Target (a ricin B lectin domain-containing protein from Diabrotica): MSRLPINVFILGLTITTFSRLVTCEAENGVAIKNKYTSLVLSSQNDEVTTTFFDDEDGTMVWNITPAKNDSDIYFIVNEGNGKVLEARTPTLPVMANKSNNDHQKWKLDNKGKITSVAYPDRFLTYDENLNAVLNNTLDTLEADQWLFQKPQEDPLGRHLW

Starting binder: PSNLSPAEKREALRKLKGRFADLGTQTGVLIDMARNGKFVAPSHVRRMIKAMRKANRRLEEVL

Predicted structure:
């Protein structure tokens, strides 16, 4: 049933380097990729969107840091601007300066669902314009599930995704 | 031509195959939006084109 995690990622029955959740360990320098669209989470000023990955754009790289020891609760920090993901309302995620409040805390499960601590029935997904939104219903399988992936370095010395 | 070993070339091609699979899925999202009459922001199109050009260039360098 349980797996040994190596970071914020939970490895399933098999042992892999692929992302899994259940660890208290920070996971730095990752893209947050939607399982259905393959688009990645990005910070555009104070807005949060999903888009094609660009390794020259630091706003598409995130640090997942534990909010509590021995828990599945995390801060989601944008590496490009240092701001954190915040549930501003039950539907609207934004970038905000870090504070230690529940609107900036997220529950990450072993399937890659990202649920608001402040609004426990709300999970991260995308809307019809590909912007990030919080929702409590899902029309598309896996649209509420995310992969946390470090950039892959190719033999030519560049990152591939 | 690249100076990769056969093993390095195989691994680079494996990673590129995954990259093109992701690009296909991502591009399919934009195509489906357009098919359903939805506005596709120019910034998404520009980022799509940039990602495709980069992947093609890498494939060309490996082959």
């Amino acid at each position: 049933m349980s797996r040994l995690p190596i970071n914020v990622f939970i490895l399933g029955l098999t042992i892999t380097t692929f992302s899994r959740l259940v660890t208290c360990e920070a996971e730095n320098g990752v893209a947050i990729k939607n399982k259905y669209t393959s688009l990645v989470l990005s910070s555009q000023n104070d807005e949060v969107t999903t888009t094609f990955f660009d390794d020259e754009d630091g706003t598409m790289v995130w640090n997942i840091t534990p909010a509590k020891n021995d828990s599945d609760i995390y801060f989601i920090v944008n590496e490009g601007n240092g701001k954190v993901l915040e549930a501003r309302t039950p539907t609207l995620p934004v970038m905000a300066n870090k504070s230690n409040n529940d609107h900036q805390k997220w529950k990450l499960d072993n399937k890659g669902k990202i649920t608001s601590v402040a609004y426990p029935d709300r999970f991260l997904t995308y809307d019809e314009n590909l912007n990030a939104v919080l929702n409590n219903t899902l029309d598309t399988l896996e649209a509420d599930q995310w992969l946390f992936q470090k950039p892959q370095e190719d033999p030519l010395g560049r990152h591939l995704w | 031509p690249s100076n990769l070993s056969p093993a390095e070339k195989r691994e680079a091609l494996r990673k590129l195959k995954g990259r093109f699979a992701d690009l296909g899925t991502q591009t399919g999202v934009l195509i489906d939006m357009a098919r359903n009459g939805k506005f596709v922001a120019p910034s998404h199109v520009r980022r799509m084109i940039k990602a495709m050009r980069k992947a093609n260039r890498r494939l060309e360098e490996v082959l």

The binder laid two helices across a site made of strands and loops. Target T37, S38, L39, F52 and L130 formed an uncharged patch, with the acidic run D54 to D57 nearby, while the target's tail around P155 and L156 offered further nonpolar surface. All structures and outcomes here were computed, and none was tested experimentally.

Each round made one change to the reference, the best binder up to that point, beginning with the starting sequence.

## Round 1: V29W

With V29W, the binder was predicted to hold the target far more loosely. The valine, on helix 1, had rested against target T37 and L130. Tryptophan kept T37 and reached target Y36 and Y126 but lost L130, suggesting that the ring was too bulky for the valine's place. The change was dropped.

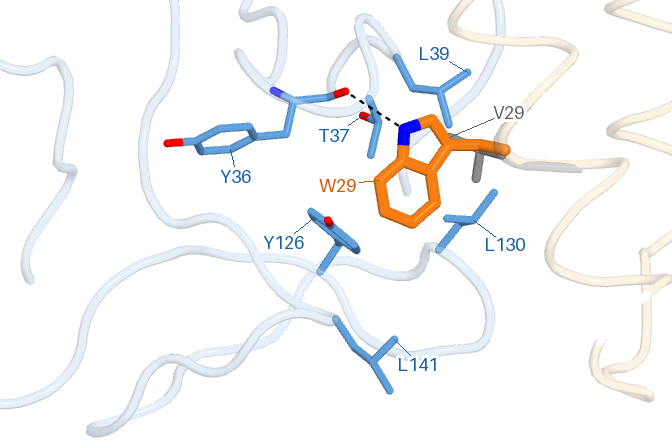
V29W near target Y36, T37, Y126 and L130, with the old side chain gray, the new one orange and target residues blue. Dashes in these pictures mark polar contacts in a single prediction; the text follows the consensus of the predictions, so the two can differ.

## Round 2: Q26G

In this binder, Q26G greatly boosted predicted binding, and the variant became the reference. Glutamine had lain against target S38, L39 and F52 and hydrogen-bonded to the S38 backbone. Glycine instead made a backbone-to-backbone hydrogen bond with target T37. Removing the side chain probably let helix 1 sit closer, outweighing the loss of those contacts and of packing by binder L4 and A51.

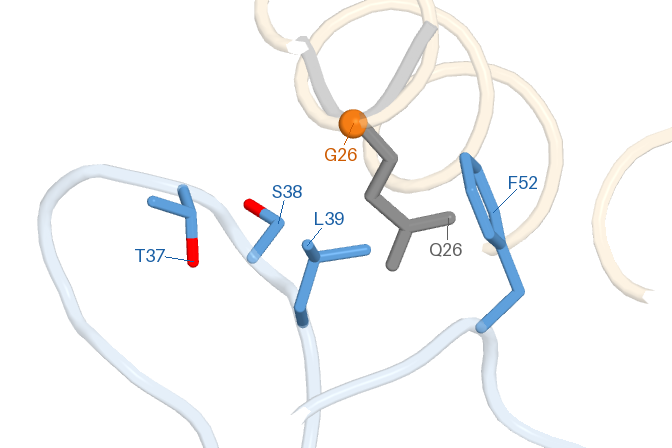
Q26G with target T37, S38, L39 and F52.

## Round 3: A12D

The computed effect of A12D was neutral for binding, so the reference stood. Alanine had touched target P155, whereas aspartate met L160 and formed a salt bridge with R158. Its closeness to the like-charged target D154, which also lost its bridge to binder R58, may have cancelled any gain.

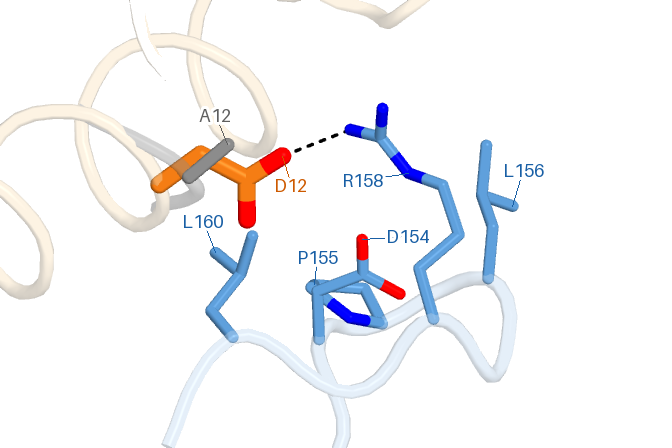
A12D with target D154, P155, R158 and L160.

## Round 4: R47A

With R47A, predicted binding went up, and the change joined Q26G in the reference. The arginine, on helix 2, had contacted target T51 and paired with D57. Alanine settled against target F52, and binder H44 gained a hydrogen bond to the backbone of target T50. A close fit here seemed to be worth more than the salt bridge.

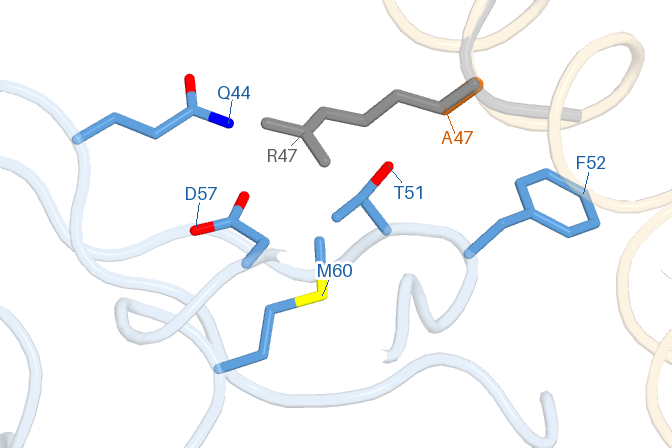
R47A with target T51, F52 and D57.

## Round 5: E61A

The E61A variant was predicted to bind much like the reference and was not kept. Glutamate had leaned on target L156, while alanine only grazed L156 and L160, so that packing apparently contributed little.

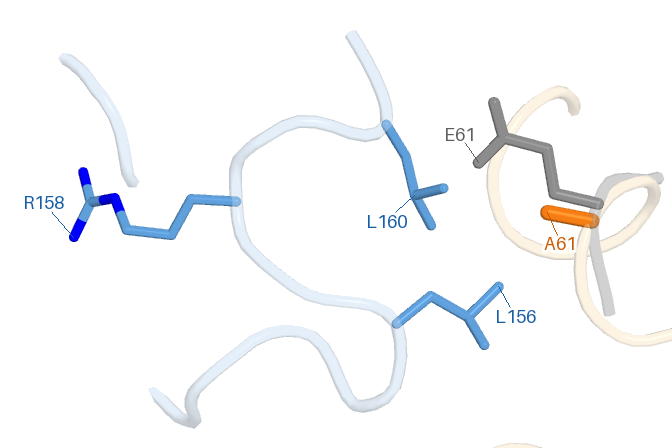
E61A with target L156, R158 and L160.

## Round 6: A51S

In this binder, A51S did not appreciably alter modelled binding and was set aside. Alanine had only brushed target F52 and F53. Serine hydrogen-bonded to the F53 backbone, and binder L4 regained target L156. The new bond may only have repaid the cost of taking a hydroxyl out of water.

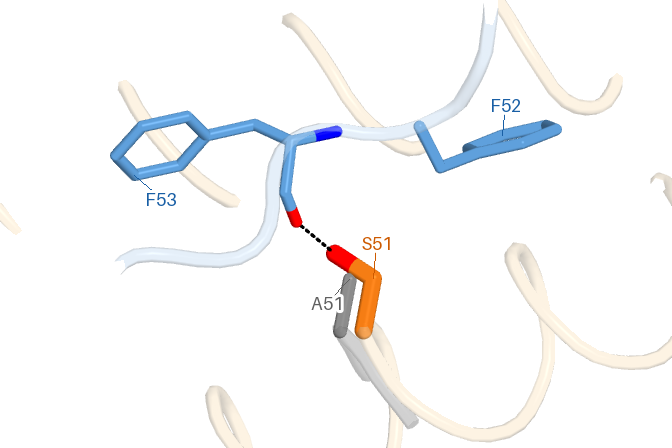
A51S with target F52 and F53.

## Round 7: D22W

The predicted effect of D22W was unfavorable for binding, and aspartate stayed. It had formed a salt bridge with target K33 and a hydrogen bond with S38. Tryptophan lost both and, with the binder in a different pose, lay against target A31, K33, V40, F53, Q149 and P151, bonding to the P151 backbone. Broader contact apparently could not replace the matched polar pairs, though the shifted pose made the cause less certain.

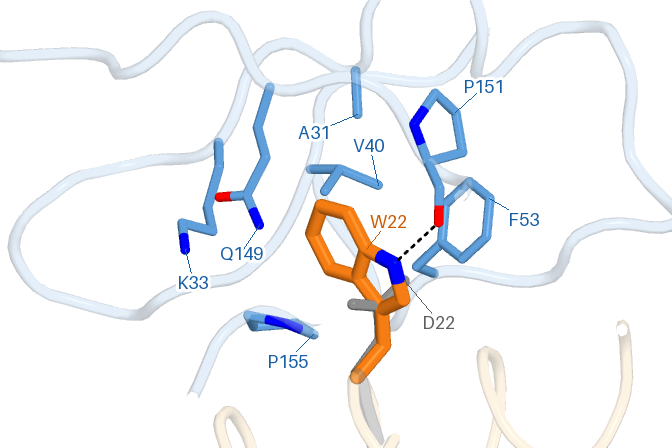
D22W, with the old binder laid onto the new pose, near target K33, V40, F53 and P151.

## Round 8: R58K

With R58K, predicted binding stayed put, as did the reference. Arginine had paired with target D154 while lying near the positive R158. Lysine paired with target D55, touched L160 and bonded to the H159 backbone. Binder K15 gained a hydrogen bond to the target's tail while binder L16 and E61 lost their packing there, in what looked like an even trade.

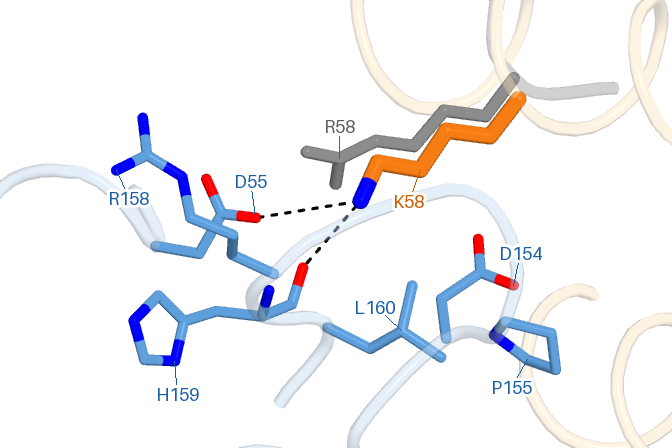
R58K with target D55, D154, R158, H159 and L160.

## Round 9: H44Y

Carrying H44Y, the binder was expected to bind about as tightly as the reference, which was retained. Histidine had bonded to the target T50 backbone and touched T51 and L130. In a different pose, tyrosine bonded to the target T37 backbone and lay against T37, L39, F52 and L130. Each ring thus combined packing with a hydrogen bond.

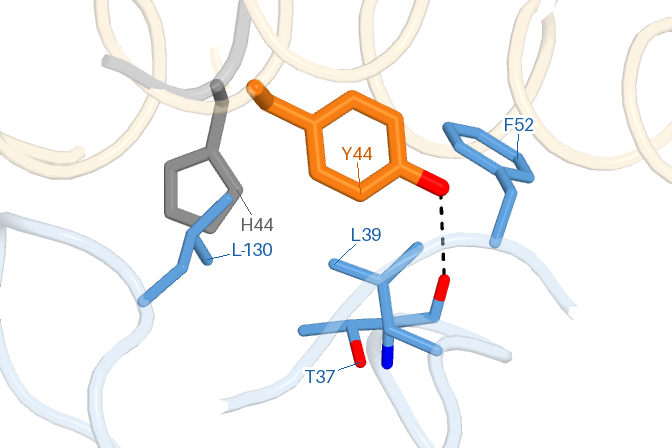
H44Y, with the old binder laid onto the new pose, near target T37, L39, F52 and L130.

## Round 10: H44T

In this binder, H44T left computed binding essentially unaltered and was not adopted. Threonine exchanged the histidine's contacts for packing against target F52. Binder V29 lost target L130, and contact with the target's tail passed from binder L16 and E61 to L4 and E8. The histidine's hydrogen bond appeared dispensable.

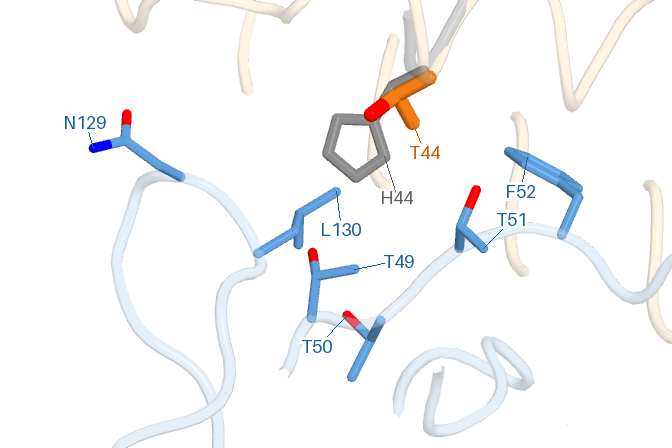
H44T with target T50, T51, F52 and L130.

## Round 11: K15Y

The modelled effect of K15Y on binding was neutral, and lysine stayed. Its salt bridge with target E153 gave way to tyrosine packing against Q152 and L160, perhaps of similar worth. Binder L4 and E8 again took over tail contacts from L16 and E61.

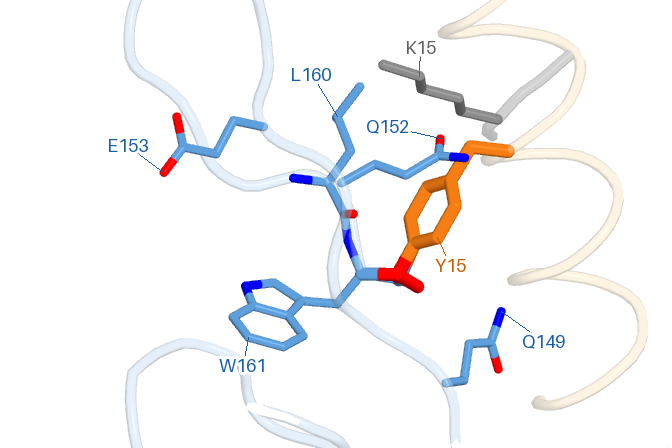
K15Y with target Q152, E153 and L160.

## Round 12: M48V

After M48V, predicted binding held steady, and the reference was unchanged. Both methionine and valine rested against target F52, suggesting that a shorter hydrophobic side chain was enough to meet the ring.

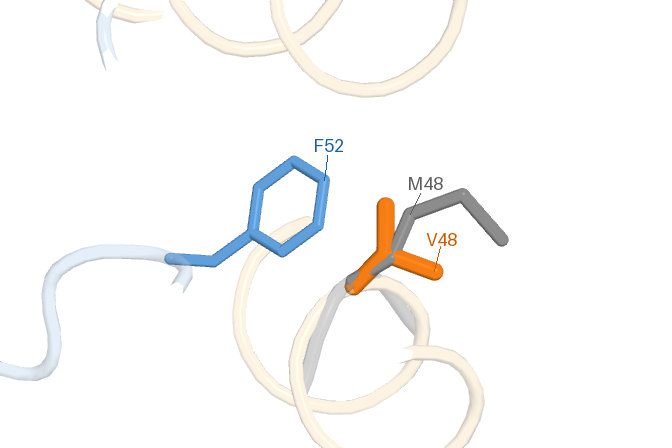
M48V with target F52.

## Round 13: E61Q

The E61Q variant was modelled as binding on a par with the reference and was set aside. Glutamine lay against target L156 as glutamate had, and binder R58 picked up target P155. As with alanine, removing the charge here seemed to matter little.

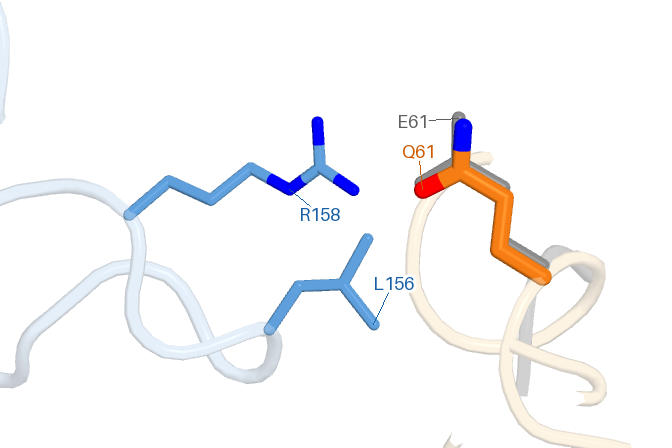
E61Q with target L156 and R158.

## Round 14: A47S

In this binder, A47S made no real difference to predicted binding, so alanine remained. Serine kept the contact with target F52 and added hydrogen bonds to T51 and the F52 backbone. Small size, which both residues had and arginine lacked, probably counted for more than those bonds.

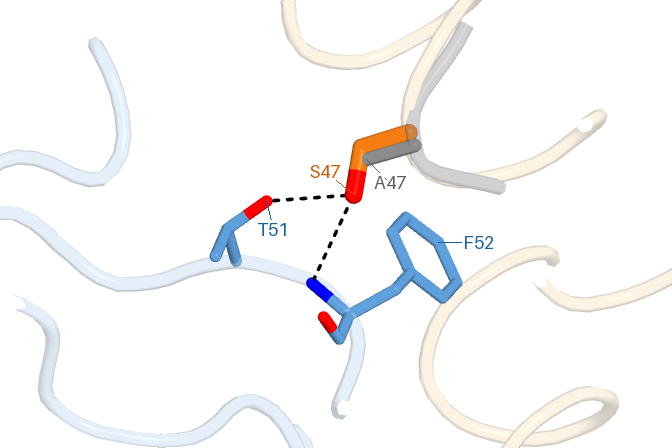
A47S with target T51 and F52.

## Round 15: R14L

R14L was computed to be neutral for binding and was not carried forward. Neither arginine nor leucine made lasting contact with the target from this helix 1 position, which likely explained the result.

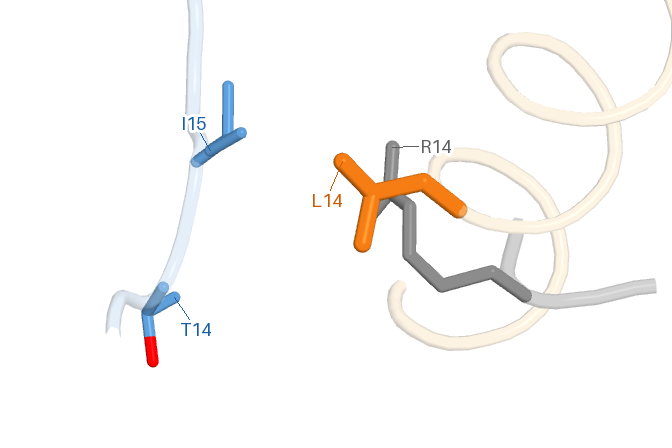
R14L with target T14 and I15.

## Round 16: L4V

With L4V, expected binding stayed level, and leucine was retained. From the binder's opening loop, leucine had only skimmed target L156. Valine packed against it, but binder E61 lost its own contact there, possibly offsetting the gain.

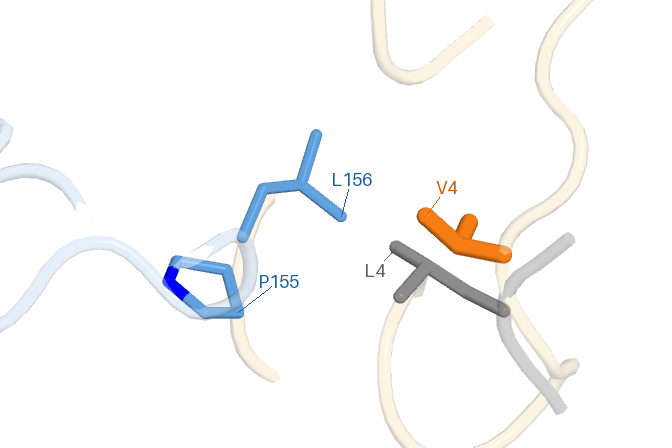
L4V with target P155 and L156.

## Round 17: M33Q

The binder with M33Q was predicted to hold the target about as well as the reference and did not replace it. Glutamine preserved the methionine's contact with target L130 and added a hydrogen bond to the E128 backbone, while contacts along the target's tail were reshuffled. A polar side chain of similar length seemed able to do the same job.

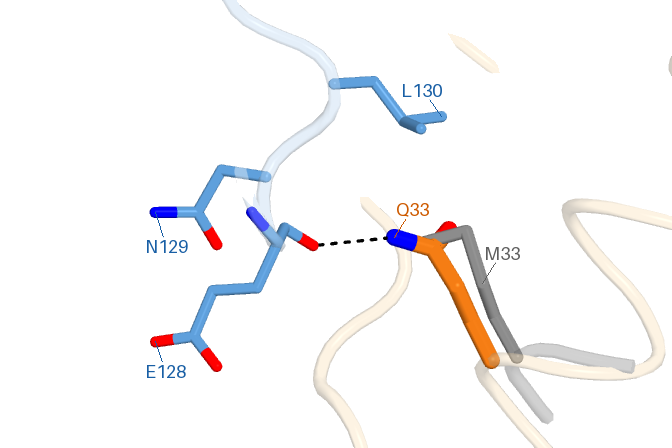
M33Q with target E128, N129 and L130.

## Round 18: V29I

In this binder, V29I did not shift computed binding and was not kept. Isoleucine held the valine's contacts with target T37 and L130 and also reached Y36. There appeared to be room for an extra carbon, though not for the tryptophan tried earlier.

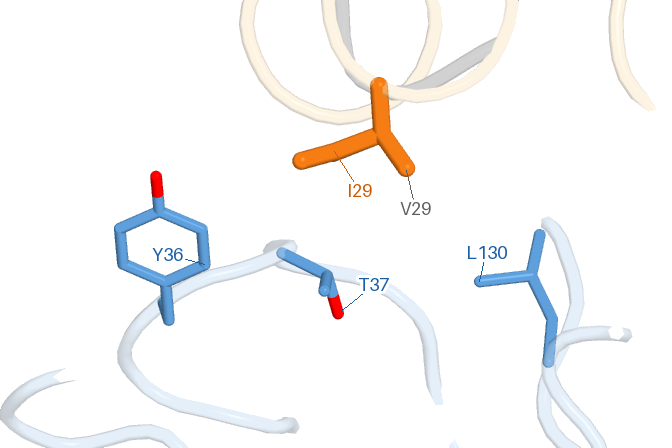
V29I with target Y36, T37 and L130.

## Round 19: V29T

The predicted effect of V29T was neutral for binding, and valine stayed. Threonine, similar in shape but polar, kept target T37 and lost L130. Since that loss was tolerated, bulk became the likelier explanation for the tryptophan result.

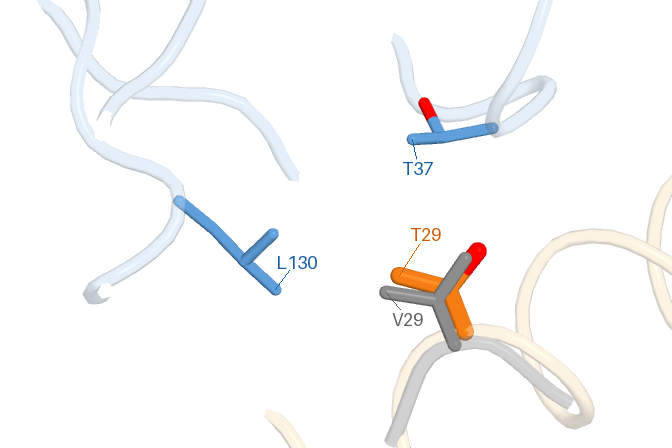
V29T with target T37 and L130.

## The best design and what the predictions favored

The best design carried Q26G and R47A. It was predicted to bind far better than the starting binder, and its interface was modelled with confidence.

Final binder: PSNLSPAEKREALRKLKGRFADLGTGTGVLIDMARNGKFVAPSHVRAMIKAMRKANRRLEEVL

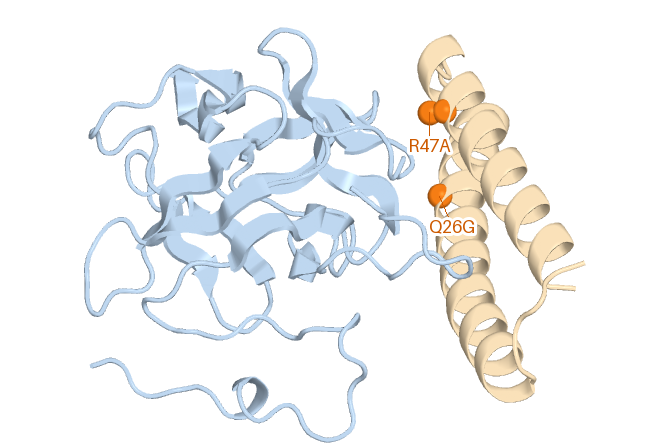
The whole final complex, with the target pale blue, the binder pale orange and the changes Q26G and R47A as orange spheres.

Above all, the predictions favored small residues where the helices met target T37 to L39 and F52: glycine at binder position 26, and alanine or serine at 47. Around these, binder L23, L30 and M48 covered target F52, while binder T25, V29, M33 and H44 lay against target T37 or L130. Position 29 suited a compact, branched side chain, whereas 33, 44 and 48 accepted alternatives that still packed on the patch. Positions 23, 25 and 30 were never varied.

Among the charged contacts, the predictions favored keeping aspartate at binder position 22, opposite target K33 and S38. Binder K50 and K54 complemented the acidic target D54 to E56, though neither was tested. Contacts with the target's tail could be traded with little predicted effect.

The choices to avoid were tryptophan at binder position 22 or 29 and long side chains such as glutamine at 26 or arginine at 47. Added side-chain hydrogen bonds did not by themselves raise predicted binding, and the target seemed instead to reward a binder whose helices could lie close against it.